The starting design is a nanobody that sits against L-dopachrome isomerase from Hexapoda, mainly through CDR2 and CDR3.

Target: MPHFRIETNLPRTKVPQDFVSKAIPVLAKALGKPEQYCVVSVVPDLLMSFGGSTEPCAIANLMSIGSLGVEQNKKHAKVLFELVEKELGVPSDRMYITFQDEPTGNVGFKGTTFHAIFG

Starting nanobody: DVQLVESGGGLVQPGGSLRLSCAASGRTSSINMYGWFRQAPGKEREFVVAIVKDFPIPDAVSLEGRFTISRDNAKNTVYLQINSLRPEDTAVYYCASIVRRRVPAITFPSEWDYWGQGTLVTVSS

Here is the predicted structure of the unmutated complex.
């Protein structure tokens, strides 16, 4: 159910081909969700400025059904900022991550919602 | 309270199949989810598969779809069908249940309320 979406001004050629597959086990382990329900996406080549600079930067969103909260998000942020800096080269002070906790009724899957599964 | 008792473990050859059972008793109507975990020697307990109502939640990427959960509500029993067994599948297999109504971090053992004693599966030629 988690989706980690990264929007960045990095050119596509600077995004490693294996980034999205490398990120899946990291995301799954962090959230306690099976890998097959995790999605990672990168949107490169954007016009983006952070603080008036066009040096490498990003804006990201982590959507999840549960496994989010004030204290949990601090742990997630540490893991995800490290992953992005290591693999994409975007510094942790040039990126925001937003955390989006969705109820089961707001996430569709297999022609229905997770509310039909979890209530 | 809920009690869970696993059975069906044993010695099997590589490529074989095995069906584990988990019989639930006590306040079984309060159970929201059943799951299977396993623990190989010297390793942490790891998530295998869960079921909510009749919806399975497998960890198919690491297990290649070889593990199938099912339930028999009339018997309050949950099954784990393990196919194409490999030596690395050798572990103690644990049945677990959740009585909470939240959507938990299901791969975390600490999120599960009740546990069985485990049943040993050994895969060797």
């Amino acid at each position: 159910m988690p989706h980690f979406r990264i929007e960045t001004n990095l050119p596509r050629t600077k995004v490693p081909q294996d980034f999205v597959s490398k990120a899946i086990p990291v995301l799954a382990k962090a959230l306690g969700k099976p890998e097959q329900y995790c999605v990672v996406s990168v949107v490169p080549d954007l016009l983006m400025s952070f603080g008036g600079s066009t040096e490498p930067c990003a804006i990201a969103n982590l959507m999840s059904i549960g496994s989010l909260g004030v204290e949990q998000n601090k742990k997630h942020a540490k893991v995800l900022f490290e992953l992005v800096e290591k693999e994409l080269g975007v510094p942790s002070d040039r990126m925001y991550i937003t955390f989006q906790d969705e109820p089961t009724g707001n996430v569709g899957f297999k022609g229905t919602t997770f509310h039909a599964i979890f209530g | 309270d809920v009690q869970l008792v696993e059975s069906g473990g044993g010695l099997v050859q590589p490529g074989g199949s095995l069906r584990l059972s988990c019989a639930a008793s006590g306040r079984t109507s309060s159970i929201n989810m059943y799951g299977w975990f396993r623990q190989a020697p010297g390793k942490e307990r790891e998530f295998v598969v869960a079921i909510v109502k009749d919806f399975p939640i497998p960890d198919a990427v690491s297990l290649e779809g070889r593990f199938t959960i099912s339930r028999d509500n009339a018997k309050n029993t949950v099954y784990l069908q393990i196919n194409s067994l490999r030596p690395e599948d050798t572990a103690v297999y644990y049945c677990a249940s959740i009585v909470r109504r939240r959507v938990p971090a299901i791969t975390f053992p600490s999120e599960w309320d009740y546990w069985g004693q485990g049943t040993l599966v050994t895969v060797s030629s």

Numbering is sequential along each chain. CDR3 follows the target's G32–P34 loop, while CDR2 reaches target Q36, Y37, I117 and F118. All structures and outcomes here are predictions and may not match real binding. Each design is compared with its parent, the best one so far.

## Design 1: CDR3

Q: What does I106->N do?

A: It is computed to be unfavorable. Asparagine keeps the backbone hydrogen bond with target G32 but loses isoleucine's contact with P34, whose ring probably prefers a nonpolar neighbor.

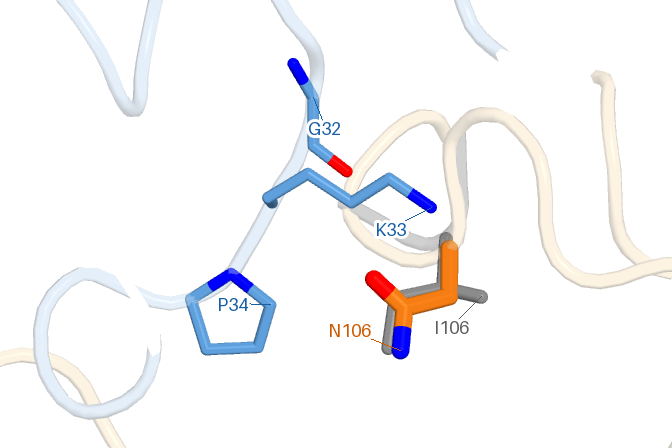
I106->N by target G32, K33 and P34, with the old side chain gray, the new orange and the target blue. Each close-up shows one of several predicted models, with close polar atoms joined by dashes; the text counts only contacts that most of the models share.

## Design 2: CDR1 and CDR3

Q: How does S29->F + V99->T fare?

A: It comes out about level, so the parent stays. Neither position touches the target steadily, before or after.

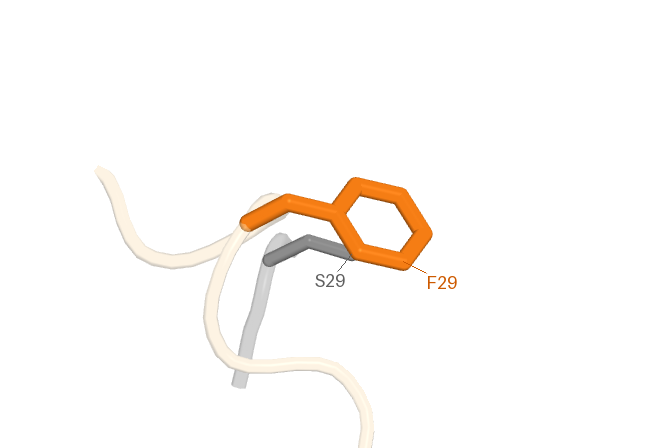
S29->F, with no target residue close enough to draw.

## Design 3: CDR3

Q: What about F108->W?

A: The prediction is essentially unchanged, and F108 stays. Both rings rest on target G32. Tryptophan adds a hydrogen bond to the K29 backbone without evident benefit.

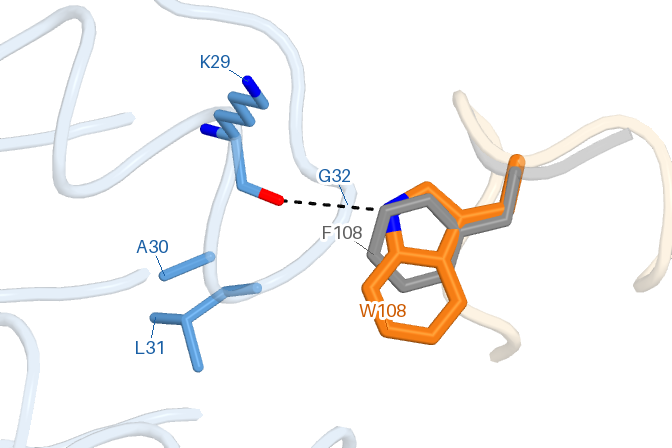
F108->W beside target K29 through G32.

## Design 4: CDR2 and CDR3

Q: What comes of I57->M + I106->W?

A: The calculation favors the pair, which becomes the parent. W106 keeps the G32 bond and spreads beyond target P34 to M1, K33, Y37 and F118. M57 gives up P34 but retains Y37 and F118. The broad indole plausibly fills this largely nonpolar patch better, though the substitutions share the credit.

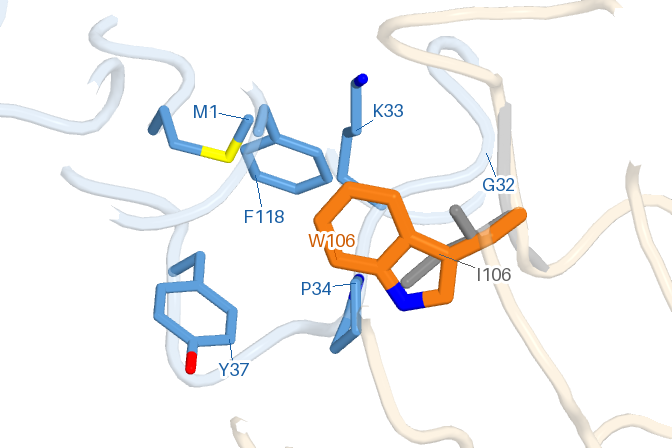
I106->W among target M1, P34, Y37 and F118.

## Design 5: CDR2 and CDR3

Q: How does M57->V + T107->L compare?

A: It comes out behind in the prediction. The shorter V57 loses target F118 and only grazes P34 and Y37. L107 still lies against the loop but lacks the hydroxyl that bonds to G32's backbone. Either loss could matter.

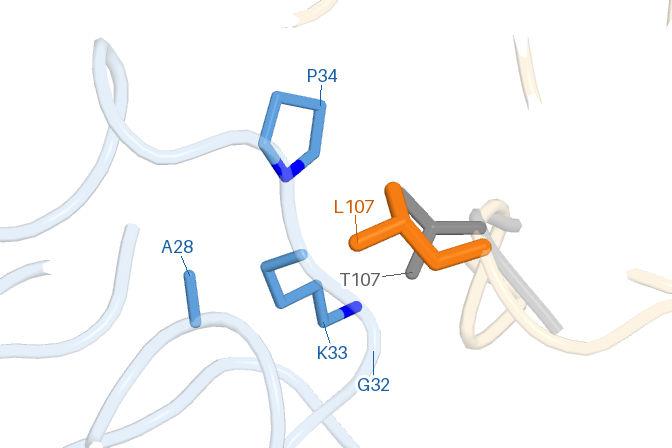
T107->L against target G32, K33 and P34.

## Design 6: CDR3

Q: What happens with W106->L?

A: It is strongly disfavored by the calculation. Leucine holds target G32 and P34 but loses M1, K33, Y37 and F118, suggesting that tryptophan's reach matters in this parent.

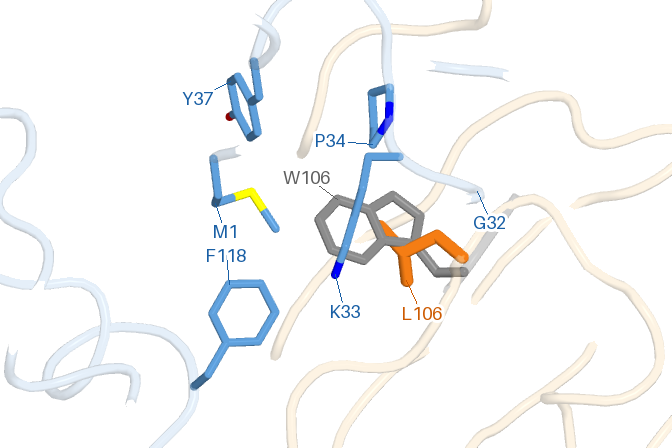
W106->L near target M1, P34, Y37 and F118.

## Design 7: CDR2 and CDR3

Q: Where does D59->F + F108->D land?

A: Far behind in the prediction. Position 59 loses its backbone hydrogen bond to target Q36. At 108, a small charged group replaces the ring covering L31 and G32, and steady contact disappears. Both may contribute.

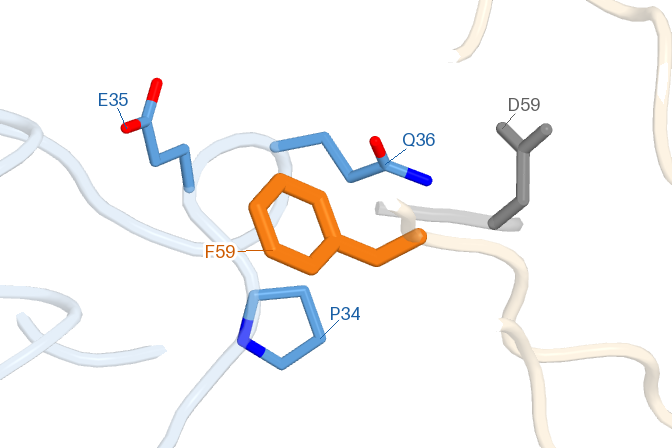
D59->F near target P34, E35 and Q36.

## Design 8: CDR2 and CDR3

Q: What about P58->H + D59->S + A105->N?

A: The combination is computed to be highly unfavorable. In the parent, P58 meets target Q36 and Y37, D59 bonds to Q36, and A105 touches G32. The variant cannot be placed reliably, so its contacts offer no explanation.

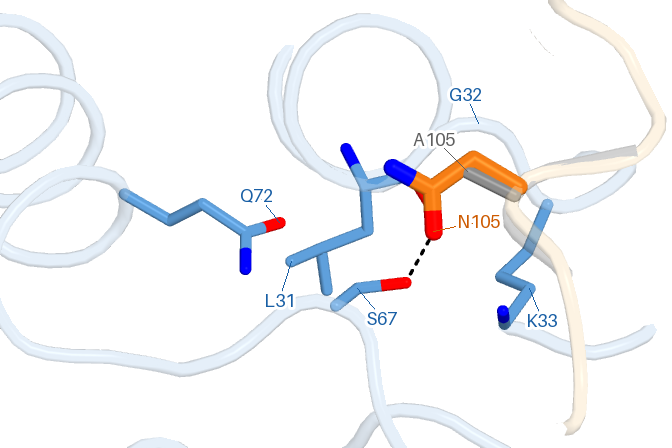
A105->N near target G32, K33 and S67.

## Design 9: CDR2 and CDR3

Q: How does P58->Y + W106->I fare?

A: The calculation scarcely separates it from the parent, which stays. I106 keeps only target G32 and P34. Meanwhile CDR2 rearranges: Y58's backbone bonds to Q36 in place of D59's, P56's bonds to Y37, and F55 gains Y37 and F109. These gains may offset the missing indole.

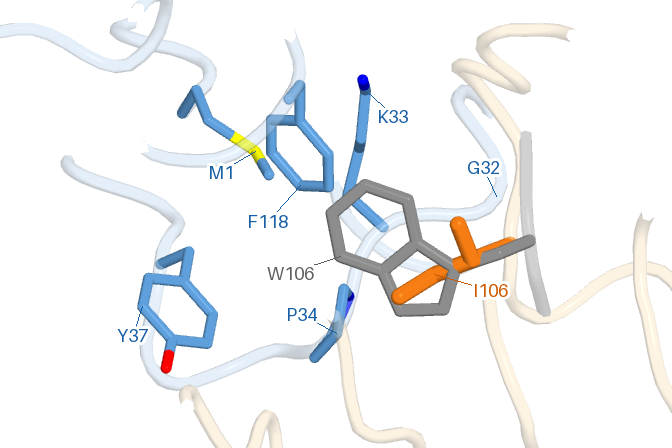
W106->I near target P34, Y37 and F118.

## Design 10: CDR3

Q: What does T107->G do?

A: The design falls far behind in the prediction, despite new contacts elsewhere. The backbone pairing with target G32 survives, but the side-chain hydrogen bond and the packing along G32–P34 vanish. Glycine may also loosen CDR3.

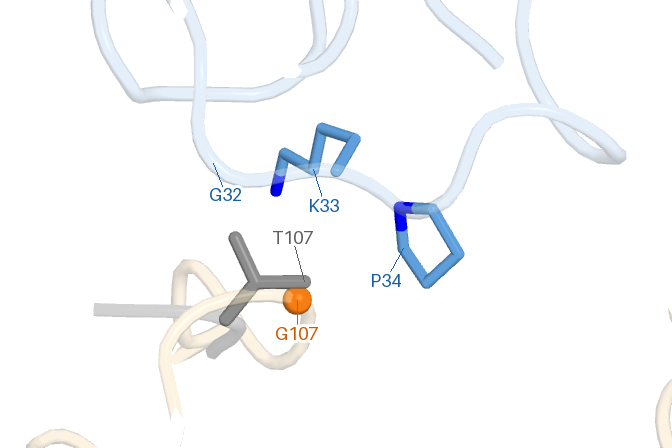
T107->G beside target G32, K33 and P34.

## Design 11: CDR2

Q: And D59->L?

A: The calculation disfavors it. The backbone bond to target Q36 goes, and leucine finds no steady contact. Aspartate may help indirectly, by shaping CDR2.

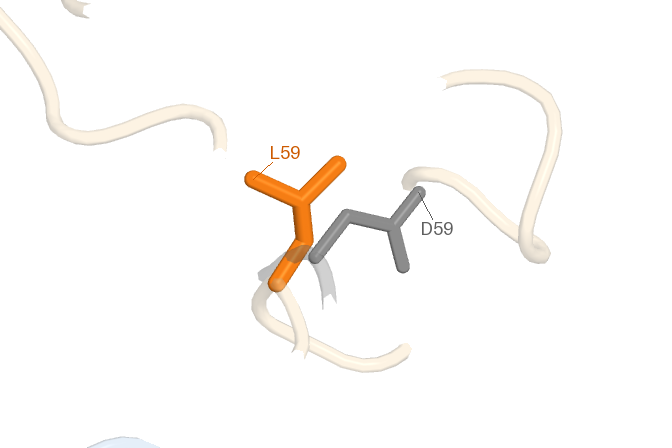
D59->L, with no target residue near enough to show.

## Design 12: CDR3

Q: What comes of P104->L + F108->W?

A: This is computed to be unfavorable. L104 gains target I65 and F118 just as binder V103 loses them, while W108 again bonds to K29. F108->W was neutral in an earlier parent, so suspicion falls on leucine.

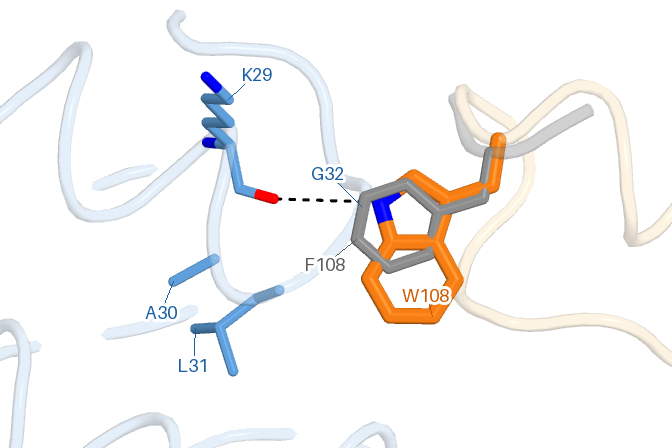
F108->W beside target K29, L31 and G32.

## Design 13: CDR1

Q: How does N32->Y compare?

A: It comes out ahead in the prediction and is carried forward. Asparagine made no steady contact, whereas tyrosine lies against target F118 and hydrogen-bonds to its backbone. A long ring with a hydroxyl tip appears to suit both jobs.

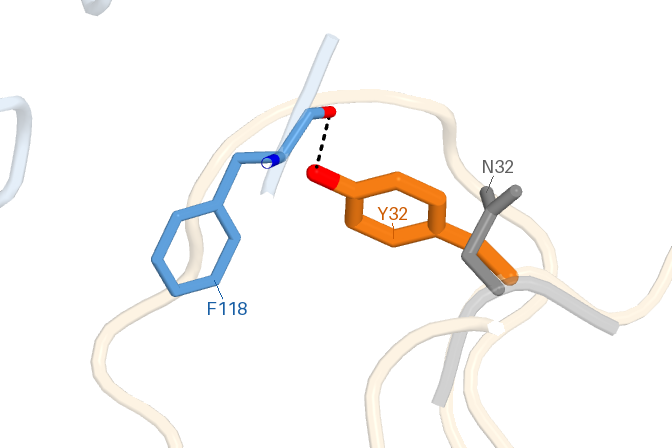
N32->Y beside target F118.

## Design 14: CDR2

Q: What about V52->Y?

A: The calculation strongly disfavors it. Tyrosine keeps valine's contacts with target I117 and F118 and adds a bond to F118's backbone. The contacts don't explain the drop, though bulk may strain the fit.

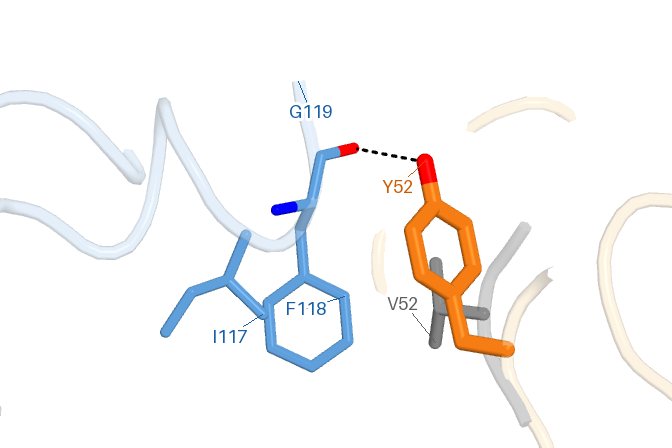
V52->Y by target I117, F118 and G119.

## Design 15: CDR2

Q: Where does V52->M + F55->M land?

A: Behind the parent in the prediction. M52 keeps target F118 but loses I117, which M55 still touches. Flexible methionines may fit less snugly, although their separate effects are unknown.

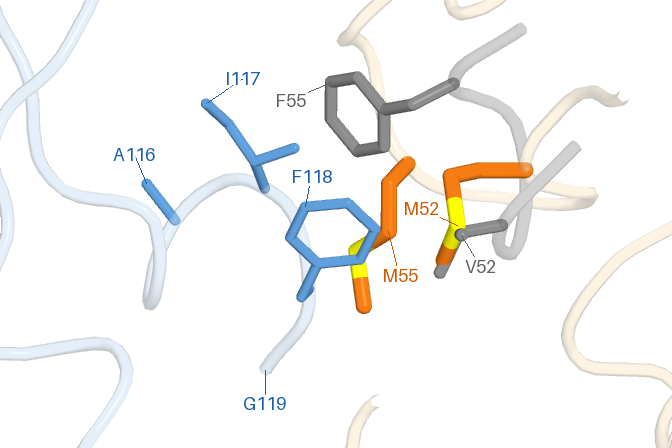
V52->M + F55->M near target I117 and F118.

## Design 16: CDR2 and CDR3

Q: What happens with V52->F + T107->M?

A: The pair is computed to be very unfavorable. F52 retains target I117 and F118, while M107 keeps the loop packing but loses the side-chain bond to G32. Bulk at 52 and the missing hydroxyl are both plausible causes.

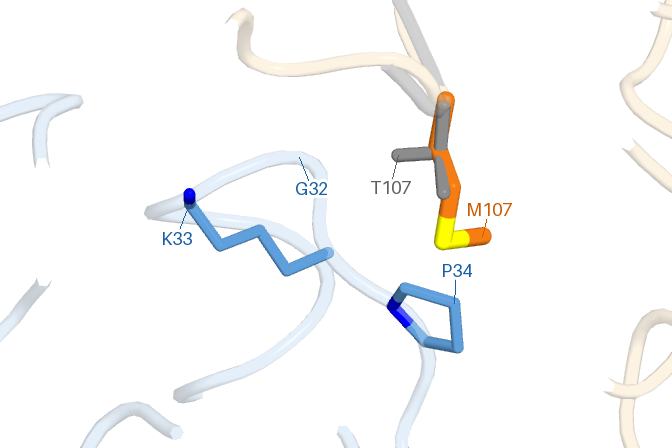
T107->M against target G32, K33 and P34.

## Design 17: CDR3

Q: What does P104->L do alone?

A: It is disfavored by the calculation. Leucine keeps the backbone bond to target K33 and again takes I65 and F118 from binder V103, while binder Y32 loses its packing on F118. It seems to displace useful neighbors, even though binder R102 gains contacts.

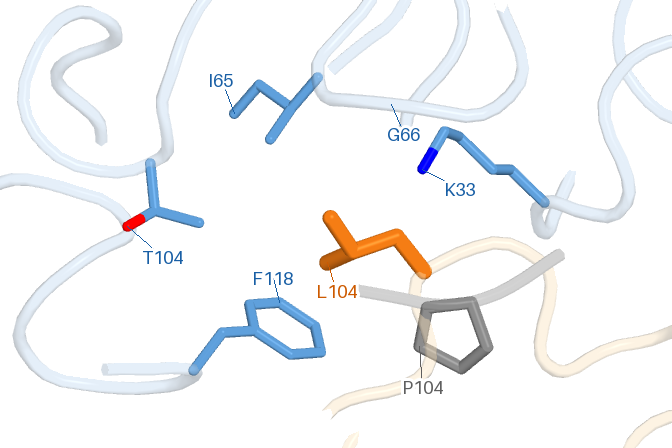
P104->L near target K33, I65 and F118.

## Design 18: CDR2 and CDR3

Q: How does D59->N + V103->D + P104->L fare?

A: The combination is computed to be favorable and is kept. D103 leaves target I65 and F118 to hydrogen-bond with K33 and the S67 backbone, and L104 settles against F118. N59 preserves the Q36 bond, and binder R101 gains one to F118's backbone. A polar 103 may stop competing with leucine, though no substitution can be credited alone.

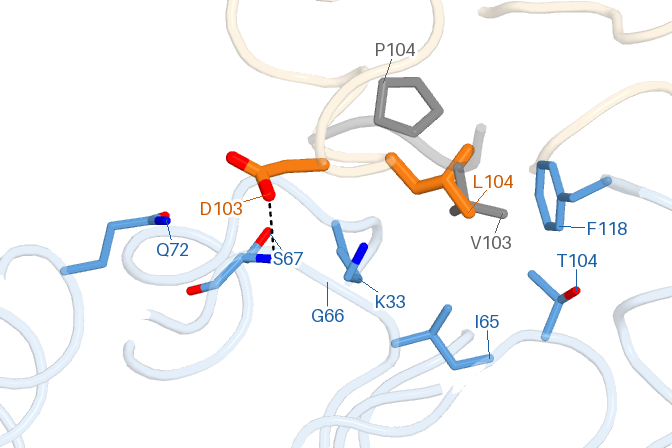
V103->D + P104->L near target K33, S67 and F118, with the old binder overlaid on the new pose.

## What the target wants

Design 18 is the best overall, far ahead of the start in the prediction and with a confidently modelled interface. It carries N32->Y + I57->M + D59->N + V103->D + P104->L + I106->W.

Final nanobody: DVQLVESGGGLVQPGGSLRLSCAASGRTSSIYMYGWFRQAPGKEREFVVAIVKDFPMPNAVSLEGRFTISRDNAKNTVYLQINSLRPEDTAVYYCASIVRRRDLAWTFPSEWDYWGQGTLVTVSS

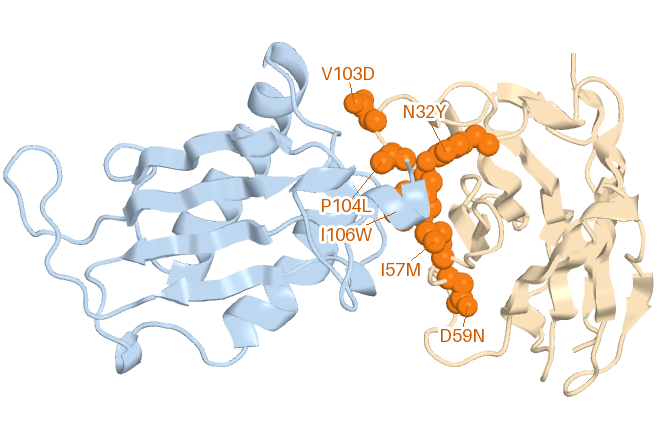
The final complex, with the target pale blue, the binder pale orange and substituted side chains as orange spheres.

Along the target's G32–P34 loop, the predictions favor backbone pairing from binder positions 106 and 107. They prefer a broad tryptophan at 106, threonine with its hydroxyl at 107, and an aromatic ring at 108. Around target F118, they favor tyrosine at binder 32 and a compact valine at 52, with M57 and L104 adding nonpolar cover. Near target Q36, aspartate or asparagine at binder 59 preserves the backbone bond.

The calculation argues against rings at 52, asparagine or leucine at 106, glycine at 107 and greasy side chains at 59. Leucine at 104 is disfavored beside V103 and comes out ahead only together with D103 and N59, so neighboring positions are best judged together.